# Fitting a nanobody to a thioesterase domain

A surface made of helices and an exposed strand poses a mixed chemical problem: a binder must cover nonpolar patches while supplying partners for the charged groups and backbone atoms it shields from water. Here that surface belongs to a thioesterase domain-containing protein from Pseudomonadota, and the binder is a nanobody.

Target sequence: MKADERHLNPLGGVHGGFAATVLDSVTGCAVHSMLEAGVGYGTIDLNIKMCRPIPQNVELLATGNVINLSKNLGISEGKIVDENGKIYAYASATCMIIRK

Starting nanobody: EVQLVESGGGLVQPGGSLRLSCAASGSISSADDMAWYRQAPGKGRELVAGILALDVIVYADSVKGRFTISRDNAKNTLYLQMNSLRPEDTAVYYCAFSVRVGGGGLRRVYWGQGTLVTVSS

This is the structural model for those sequences.
């Protein structure tokens, strides 16, 4: 993943919401990958730690993984790291699973 | 209700190229996340590439530099260009969309049926 000029705040820095949006997506995608077609899910909690500013025009790795999946709840985590494993942001998510 | 249909899989020699397509039956502008996953025999489903919120593009490390994800909103189609294919890329490739429903942040998952890619001499 890479931040570009569309993701800047008014002072020219990468907006803090960019990291949050990416982490929401990767934690959600992790849960999505475990669900069958037609199942619904919604993130009811997203807790984020902003460890380092996201640099512009630098490629970072965004990952997500499921911690626990039950009938009605998916718990996942996500992180944004560089190639050396330095953590820029971390999140945990709880997703409510809605089955037909 | 969104239906996803993948195409473009097949048999290809190592070093070759394929382009996968995923046609959606509805507008893809409402999708939050659009991605390609793959599943090799006896293995779990893994993310290959995705277009996430804010048009952020992600790739698995194993395909970075070789695969390119893209979309065409006018055709409601997601693409995966696969270059420099290797035998370890052999898998069933699935298109997956996460679409928001209602106003409460609820998403619904959609999967295609999959398209087989075999990389073998």
């Amino acid at each position: 993943m890479k931040a570009d000029e569309r993701h800047l705040n008014p002072l020219g820095g990468v907006h803090g919401g960019f990291a949050a949006t990416v982490l929401d997506s990767v934690t959600g995608c992790a849960v999505h990958s475990m669900l069958e077609a037609g199942v619904g899910y919604g993130t009811i909690d997203l807790n984020i730690k902003m460890c380092r500013p996201i640099p512009q025009n630098v490629e970072l790795l965004a990952t997500g993984n499921v911690i626990n999946l039950s009938k009605n709840l998916g718990i996942s985590e996500g992180k944004i790291v560089d190639e050396n494993g330095k953590i820029y942001a971390y999140a945990s998510a709880t997703c409510m699973i809605i089955r037909k | 209700e969104v239906q996803l249909v993948e195409s473009g899989g097949g048999l290809v020699q190592p070093g070759g190229s394929l382009r996968l397509s995923c046609a959606a039956s509805g507008s893809i502008s409402s999708a939050d996340d659009m991605a390609w996953y793959r599943q090799a025999p006896g293995k779990g489903r893994e993310l290959v590439a995705g277009i996430l919120a804010l048009d952020v593009i992600v790739y698995a490390d194993s395909v970075k530099g070789r695969f390119t994800i893209s979309r065409d909103n006018a055709k409601n189609t997601l693409y995966l260009q696969m270059n420099s294919l290797r035998p370890e890329d052999t898998a069933v490739y699935y298109c997956a969309f996460s679409v928001r429903v209602g106003g409460g942040g609820l998403r619904r998952v959609y999967w295609g049926q999959g398209t087989l890619v075999t990389v073998s001499s």

All structures and outcomes here are computed predictions about the interface, untested by experiment. Residues are numbered sequentially along each chain, rather than by an antibody scheme. Each variant mutates the reference, meaning the best nanobody so far, and is compared with it.

## V109P

What happens when proline replaces V109 in the binder's CDR3 loop?

Result: The variant ranks worse. Valine rests against target H32, A37, V39 and Y41, and its backbone hydrogen-bonds to those of G38 and V39. The mutant cannot be placed reliably, possibly because proline lacks the amide hydrogen used in such pairing.

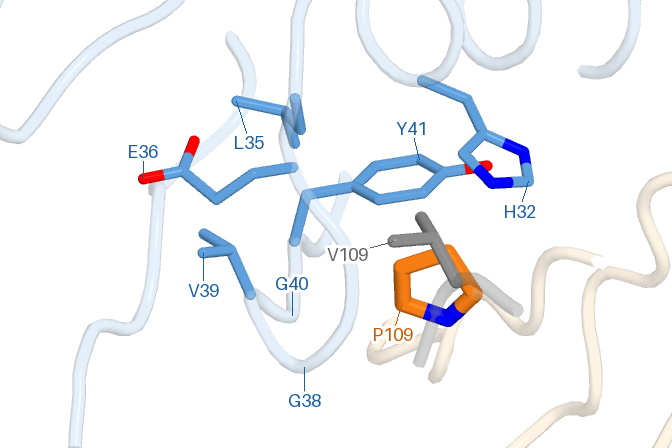
V109P, with the old side chain in gray, the new in orange, and target residues including H32, G38, V39 and Y41 in blue. The close-ups each come from a single predicted structure, whose polar contacts are dashed; some don't hold up in repeat predictions, and the text doesn't count them.

## L52Q + R107N

How do neutral amides fare in place of CDR2's L52 and CDR3's R107?

Result: The pair is predicted to be deleterious. In the reference, L52 contacts target S25, while R107 forms a salt bridge with target D24 and pairs with the backbone of Y41. No dependable binding mode emerges. Losing the charge is a plausible cause, but neither mutation is tested alone.

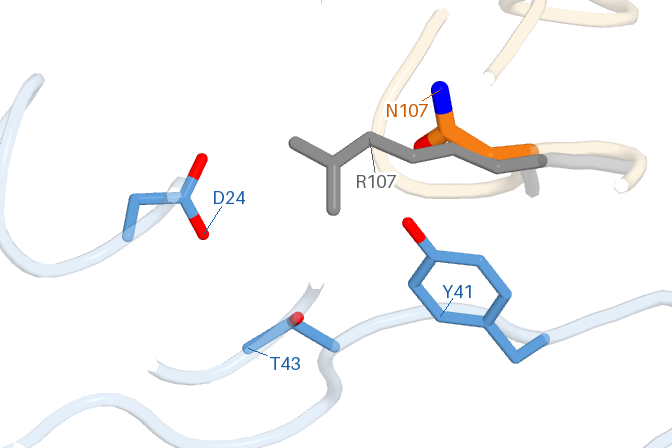
R107N beside target D24, Y41 and T43.

## Y59N

Does exchanging this CDR2 tyrosine for asparagine matter?

Result: The mutation is predicted to be neutral and is not kept. Either residue only grazes target L61. Binder L54 loses its backbone hydrogen bond to target H7, without evident cost.

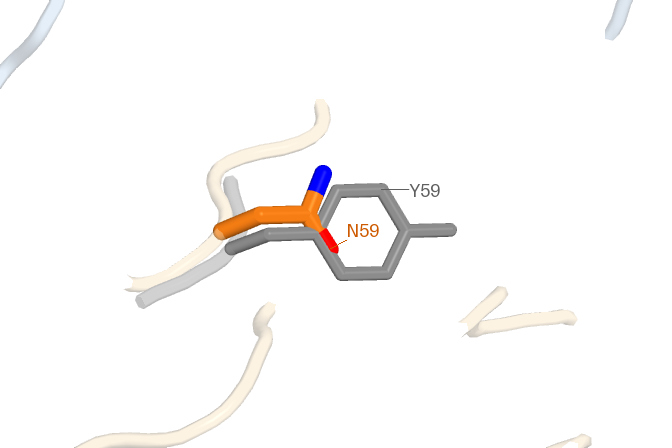
Y59N, with no target residue near enough to draw.

## R108N

What follows from removing the positive charge at CDR3 position 108?

Result: The ranking hardly moves, and R108 stays. Arginine lies against target G38 and hydrogen-bonds to its backbone, but sits near the similarly charged K100. Asparagine merely brushes target G40, and binder V109 loses contact with target A37. Reduced repulsion may offset these losses.

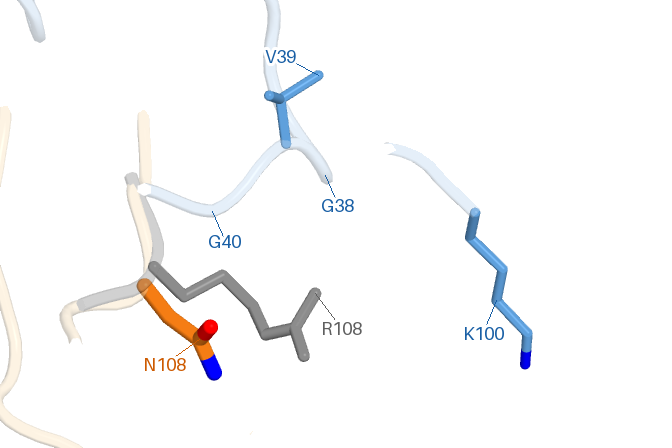
R108N near target G38, V39, G40 and K100.

## G105N

What does adding a side chain at this CDR3 glycine do?

Result: Predicted affinity is essentially unchanged, so glycine remains. Both residues skim target Y41, G42 and T43, and the amide finds no partner. Binder V109 also stops packing against target A37 and V39.

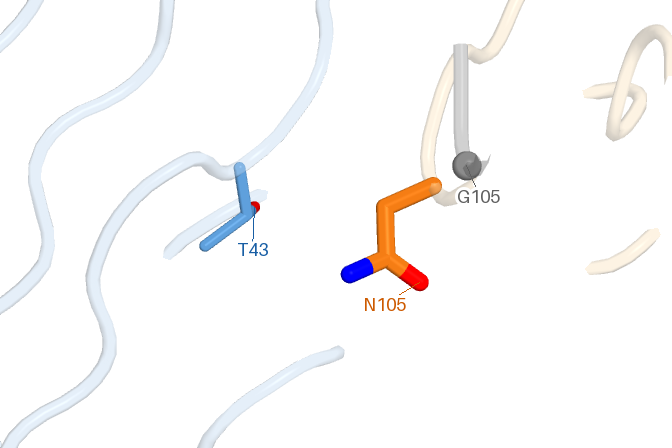
G105N next to target T43.

## V109A

How does the interface respond when V109 becomes alanine?

Result: The modelled interaction gets stronger, and this variant becomes the reference. Alanine keeps the contact with target H32 and the backbone bonds to G38 and V39, while giving up packing against A37, V39 and Y41. A smaller side chain may let the backbones pair with less strain.

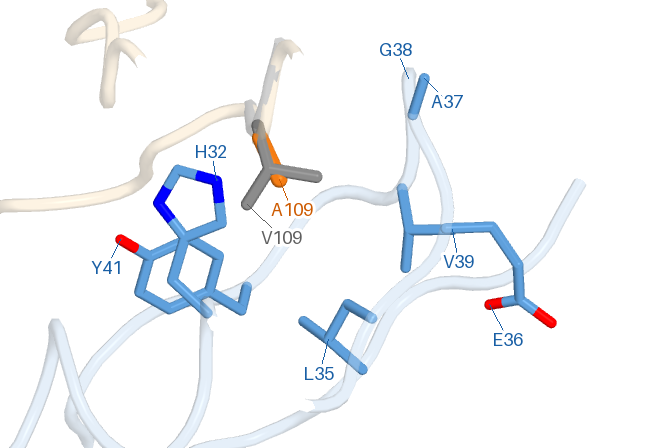
V109A among target residues including H32, A37, G38, V39 and Y41.

## A53S + A109K

What comes of combining serine at 53 in CDR2 with lysine at 109?

Result: This variant ranks far worse, and its position on the target is uncertain. In the reference, A53 lightly touches target T21 and S25, whereas A109 is held against target H32 and the strand. A long, charged lysine may fit poorly there, though serine could share the blame.

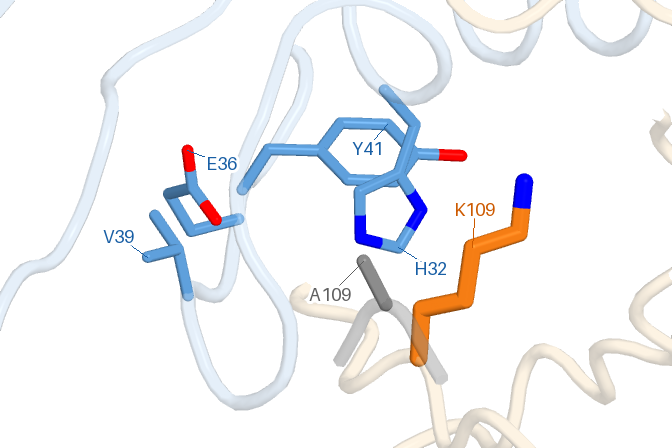
A109K with target H32, E36, V39 and Y41.

## D33N + V58I

What is the effect of asparagine at 33 in CDR1 together with isoleucine at 58 in CDR2?

Result: The pair is expected to enhance affinity, and both mutations join the reference. N33 preserves aspartate's hydrogen bond to target S25 and its contact with C29, and now packs against S25 too. I58 grazes target M1 and V26 as well as A62, which valine already skims. A neutral amide may be easier to bury than a carboxylate, but the contributions cannot be separated.

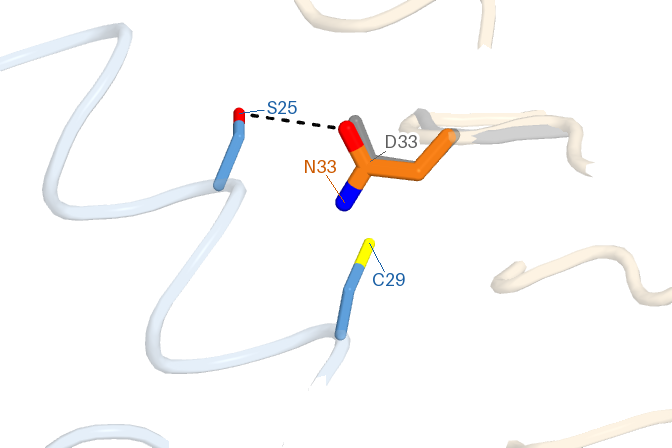
D33N facing target S25 and C29.

## A109P

How does proline at 109 compare with alanine?

Result: The modelled interaction gets much weaker. Proline packs against target L35, V39 and Y41 as well as H32, and keeps the backbone bond to G38, but the bond to V39 disappears. Extra packing apparently cannot make up for the missing amide hydrogen.

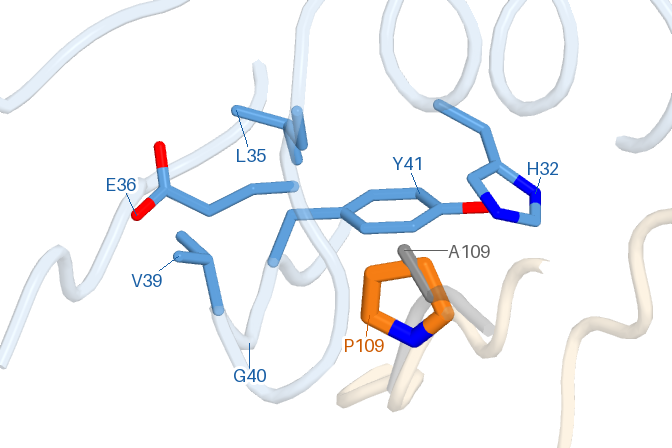
A109P amid target residues including H32, L35, V39 and Y41.

## L54Y

What if CDR2's L54 becomes an aromatic tyrosine?

Result: The change is expected to reduce affinity. Leucine nestles against target H7, F18 and T21, with a hydrogen bond from its backbone to H7. Tyrosine retains only the T21 contact, suggesting that its rigid ring suits this patch poorly.

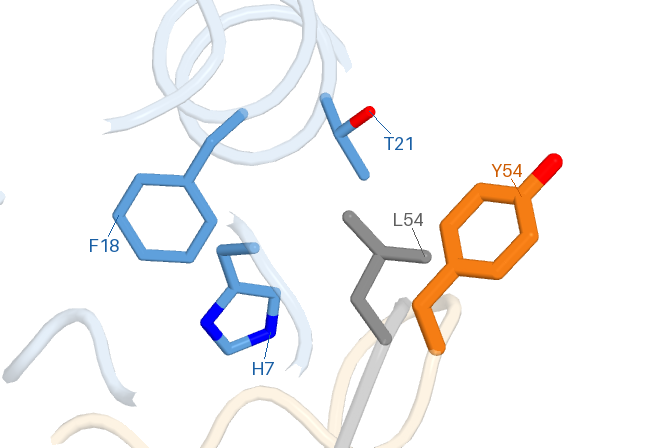
L54Y beside target H7, F18 and T21.

## A109N

How does a polar amide fare at 109?

Result: It is predicted to be strongly deleterious. Alanine's fit against target H32, G38 and V39 gives way to a complex that cannot be modelled with confidence. Asparagine may be both too large and too costly to strip of water.

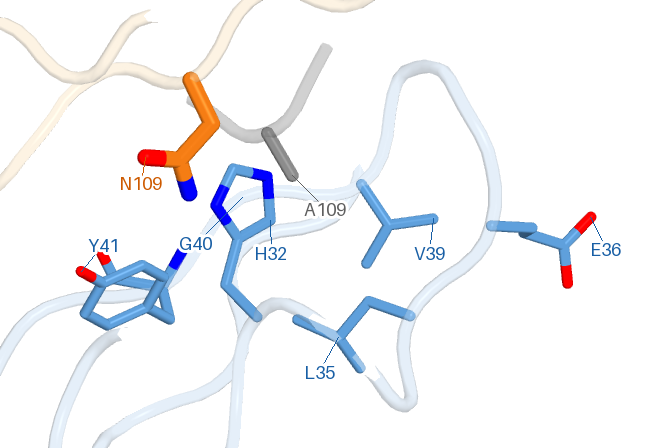
A109N near target residues including H32, V39 and Y41.

## I57D

Does a negative charge at CDR2 position 57 make a difference?

Result: The variant ranks about level, and I57 is retained. Both side chains have only marginal contact with target M1, which probably explains the indifference to such different chemistry.

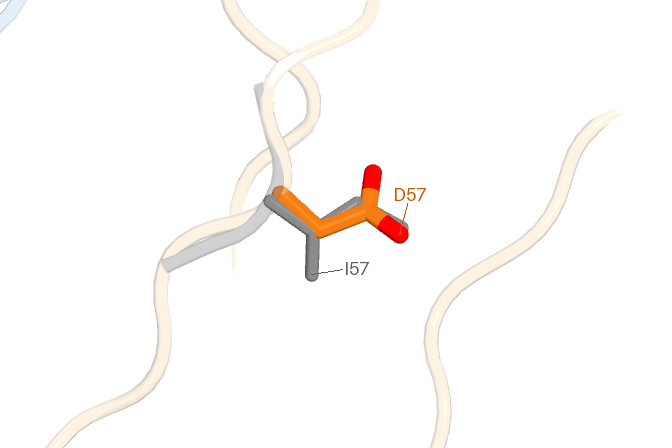
I57D, with no target residue within drawing range.

## A53P

What does proline do at position 53 of CDR2?

Result: It is predicted to be beneficial and is carried forward. Where alanine only brushes target T21 and S25, proline packs against T21, although binder V56 loses contact with target M1. The ring may also steady the loop in a suitable shape.

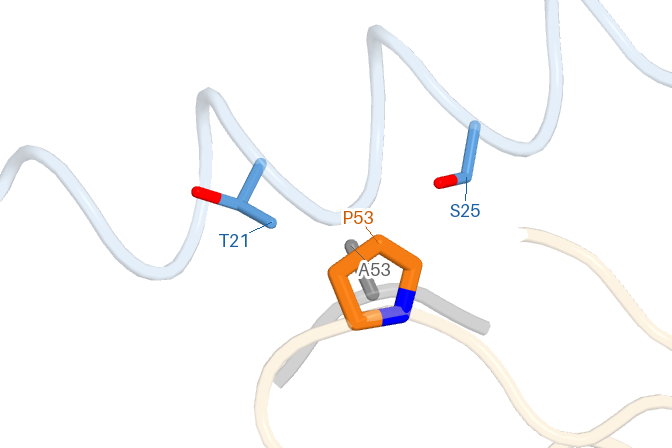
A53P alongside target T21 and S25.

## A109F

What happens with phenylalanine at 109?

Result: The variant ranks far worse, with no reliable placement. In the current reference, alanine already contacts both target H32 and Y41, so a benzyl group probably has no room unless the paired backbones separate.

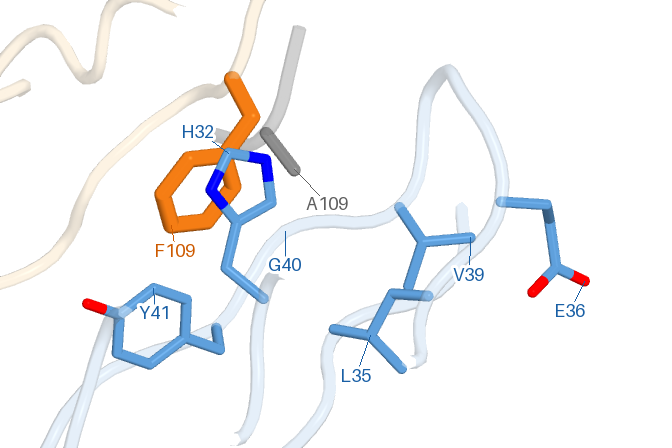
A109F with target residues including H32, L35 and Y41.

## A109L

How does leucine, nonpolar but more flexible, behave at 109?

Result: It is expected to reduce affinity sharply. Leucine keeps alanine's contacts and adds packing against target L35 and V39. However, binder R108 loses its hydrogen bond to target G38, and binder Y110 its backbone bond to target H32. The added bulk seems to displace its neighbours.

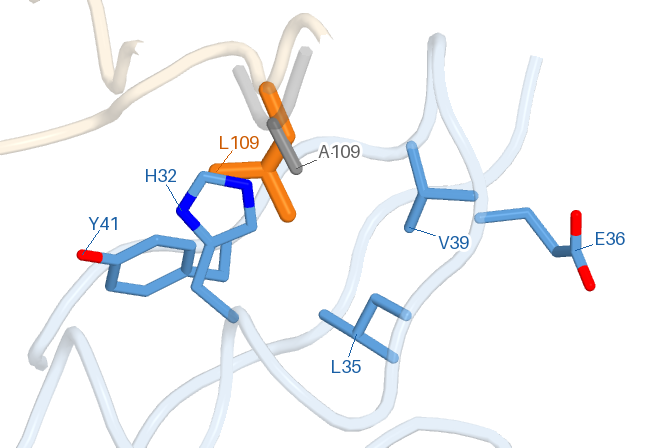
A109L among target H32, L35, E36, V39 and Y41.

## S98H

What follows when histidine replaces S98 in CDR3?

Result: Predicted binding is much weaker, and no trustworthy arrangement is found. Serine only just reaches target H32 and Y41. An imidazole ring may crowd them or distort CDR3, so light contact need not mean spare room.

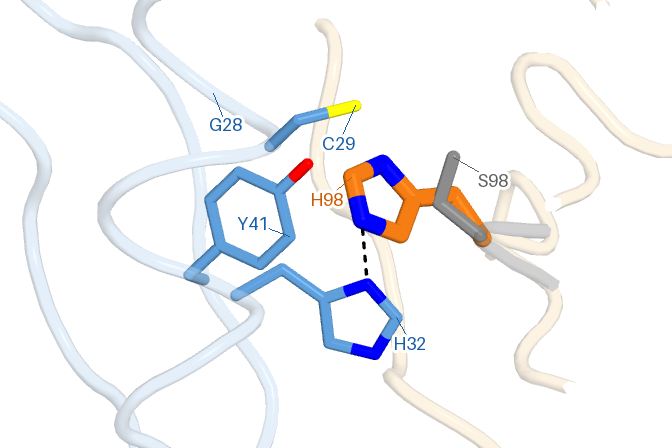
S98H near target G28, C29, H32 and Y41.

## Y110H

How does histidine compare with tyrosine at CDR3 position 110?

Result: The modelled interaction gets weaker. The backbone hydrogen bond to target H32 fades to a slight touch. Binder L54 also loses its packing against target F18, and binder A109 against target Y41, hinting at a wider shift.

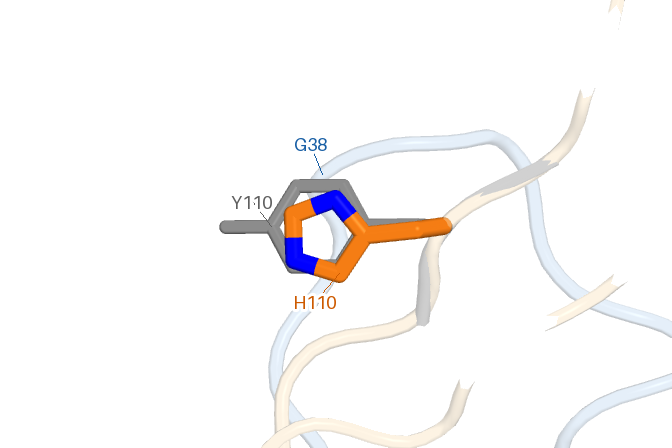
Y110H with target G38.

## L52I + L54M

What comes of swapping both CDR2 leucines for other nonpolar residues?

Result: Together they are predicted to be neutral, and the leucines stay. I52 keeps the contact with target S25 and adds V22, while M54 reproduces leucine's interactions with target H7, F18 and T21. Similar chemistry appears to do a similar job.

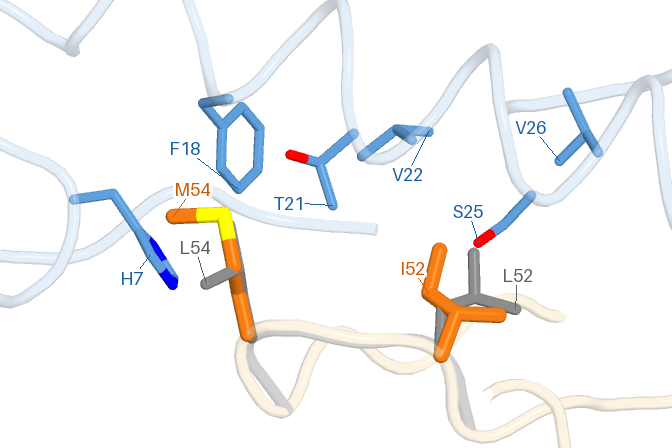
L52I + L54M against target H7, F18, T21, V22, S25 and V26.

## N33S

What if N33 is shortened to serine?

Result: The variant ranks worse. Serine loses the hydrogen bond and packing with target S25 and scarcely reaches C29, presumably because it is too short. Target Y41 gains a hydrogen bond from binder S98 but loses contact with binder A109.

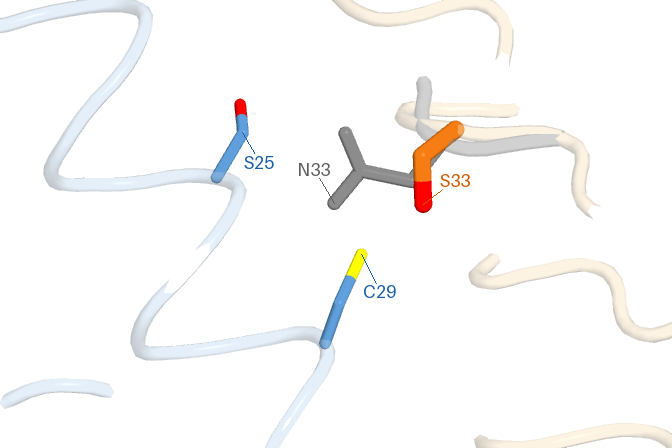
N33S opposite target S25 and C29.

## D33N + A53P + V58I + V109A

The best design carries these mutations. It ranks far better than the starting nanobody, and its interface is predicted with confidence.

Final nanobody: EVQLVESGGGLVQPGGSLRLSCAASGSISSADNMAWYRQAPGKGRELVAGILPLDVIIYADSVKGRFTISRDNAKNTLYLQMNSLRPEDTAVYYCAFSVRVGGGGLRRAYWGQGTLVTVSS

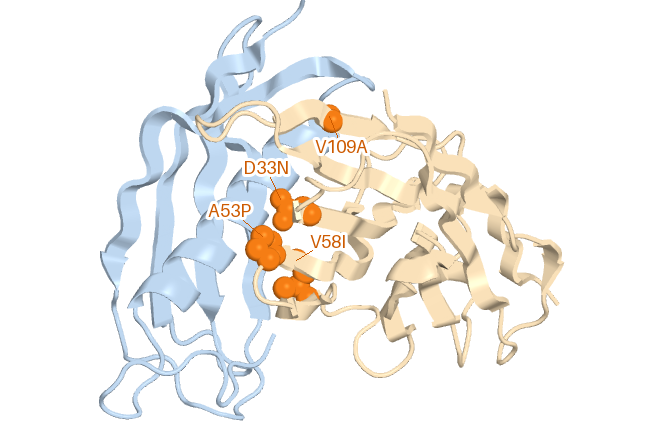
The final complex, with the target in pale blue, the binder in pale orange and the mutated side chains as orange spheres.

## What this target wants from a binder

The predictions favor a CDR3 that pairs with the target's strand, through the backbone of R107 at target Y41 and of A109 at target G38 and V39. Alanine is the best residue tried at 109. Around it, binder R107 supplies a positive charge for target D24, L106 covers target Y41 and I98, and Y110 hydrogen-bonds through its backbone to target H32. Framework aromatics Y37 and W111 add packing and hydrogen bonds, though neither is varied.

Along the target's helix, the models prefer asparagine at binder position 33, tested together with I58, to reach target S25, and proline at 53 against target T21. A flexible nonpolar side chain at 54 suits target H7 and F18, while neighbouring D55 forms a salt bridge with target R6.

The predictions argue against proline or anything larger than alanine at binder position 109, histidine at 98 or 110, tyrosine at 54, serine at 33, and the combination L52Q + R107N. The mutations tried at 57, 59, 105 and 108 make little difference. Along the strand, preserving the hydrogen bonds appears to matter more than adding side-chain contact.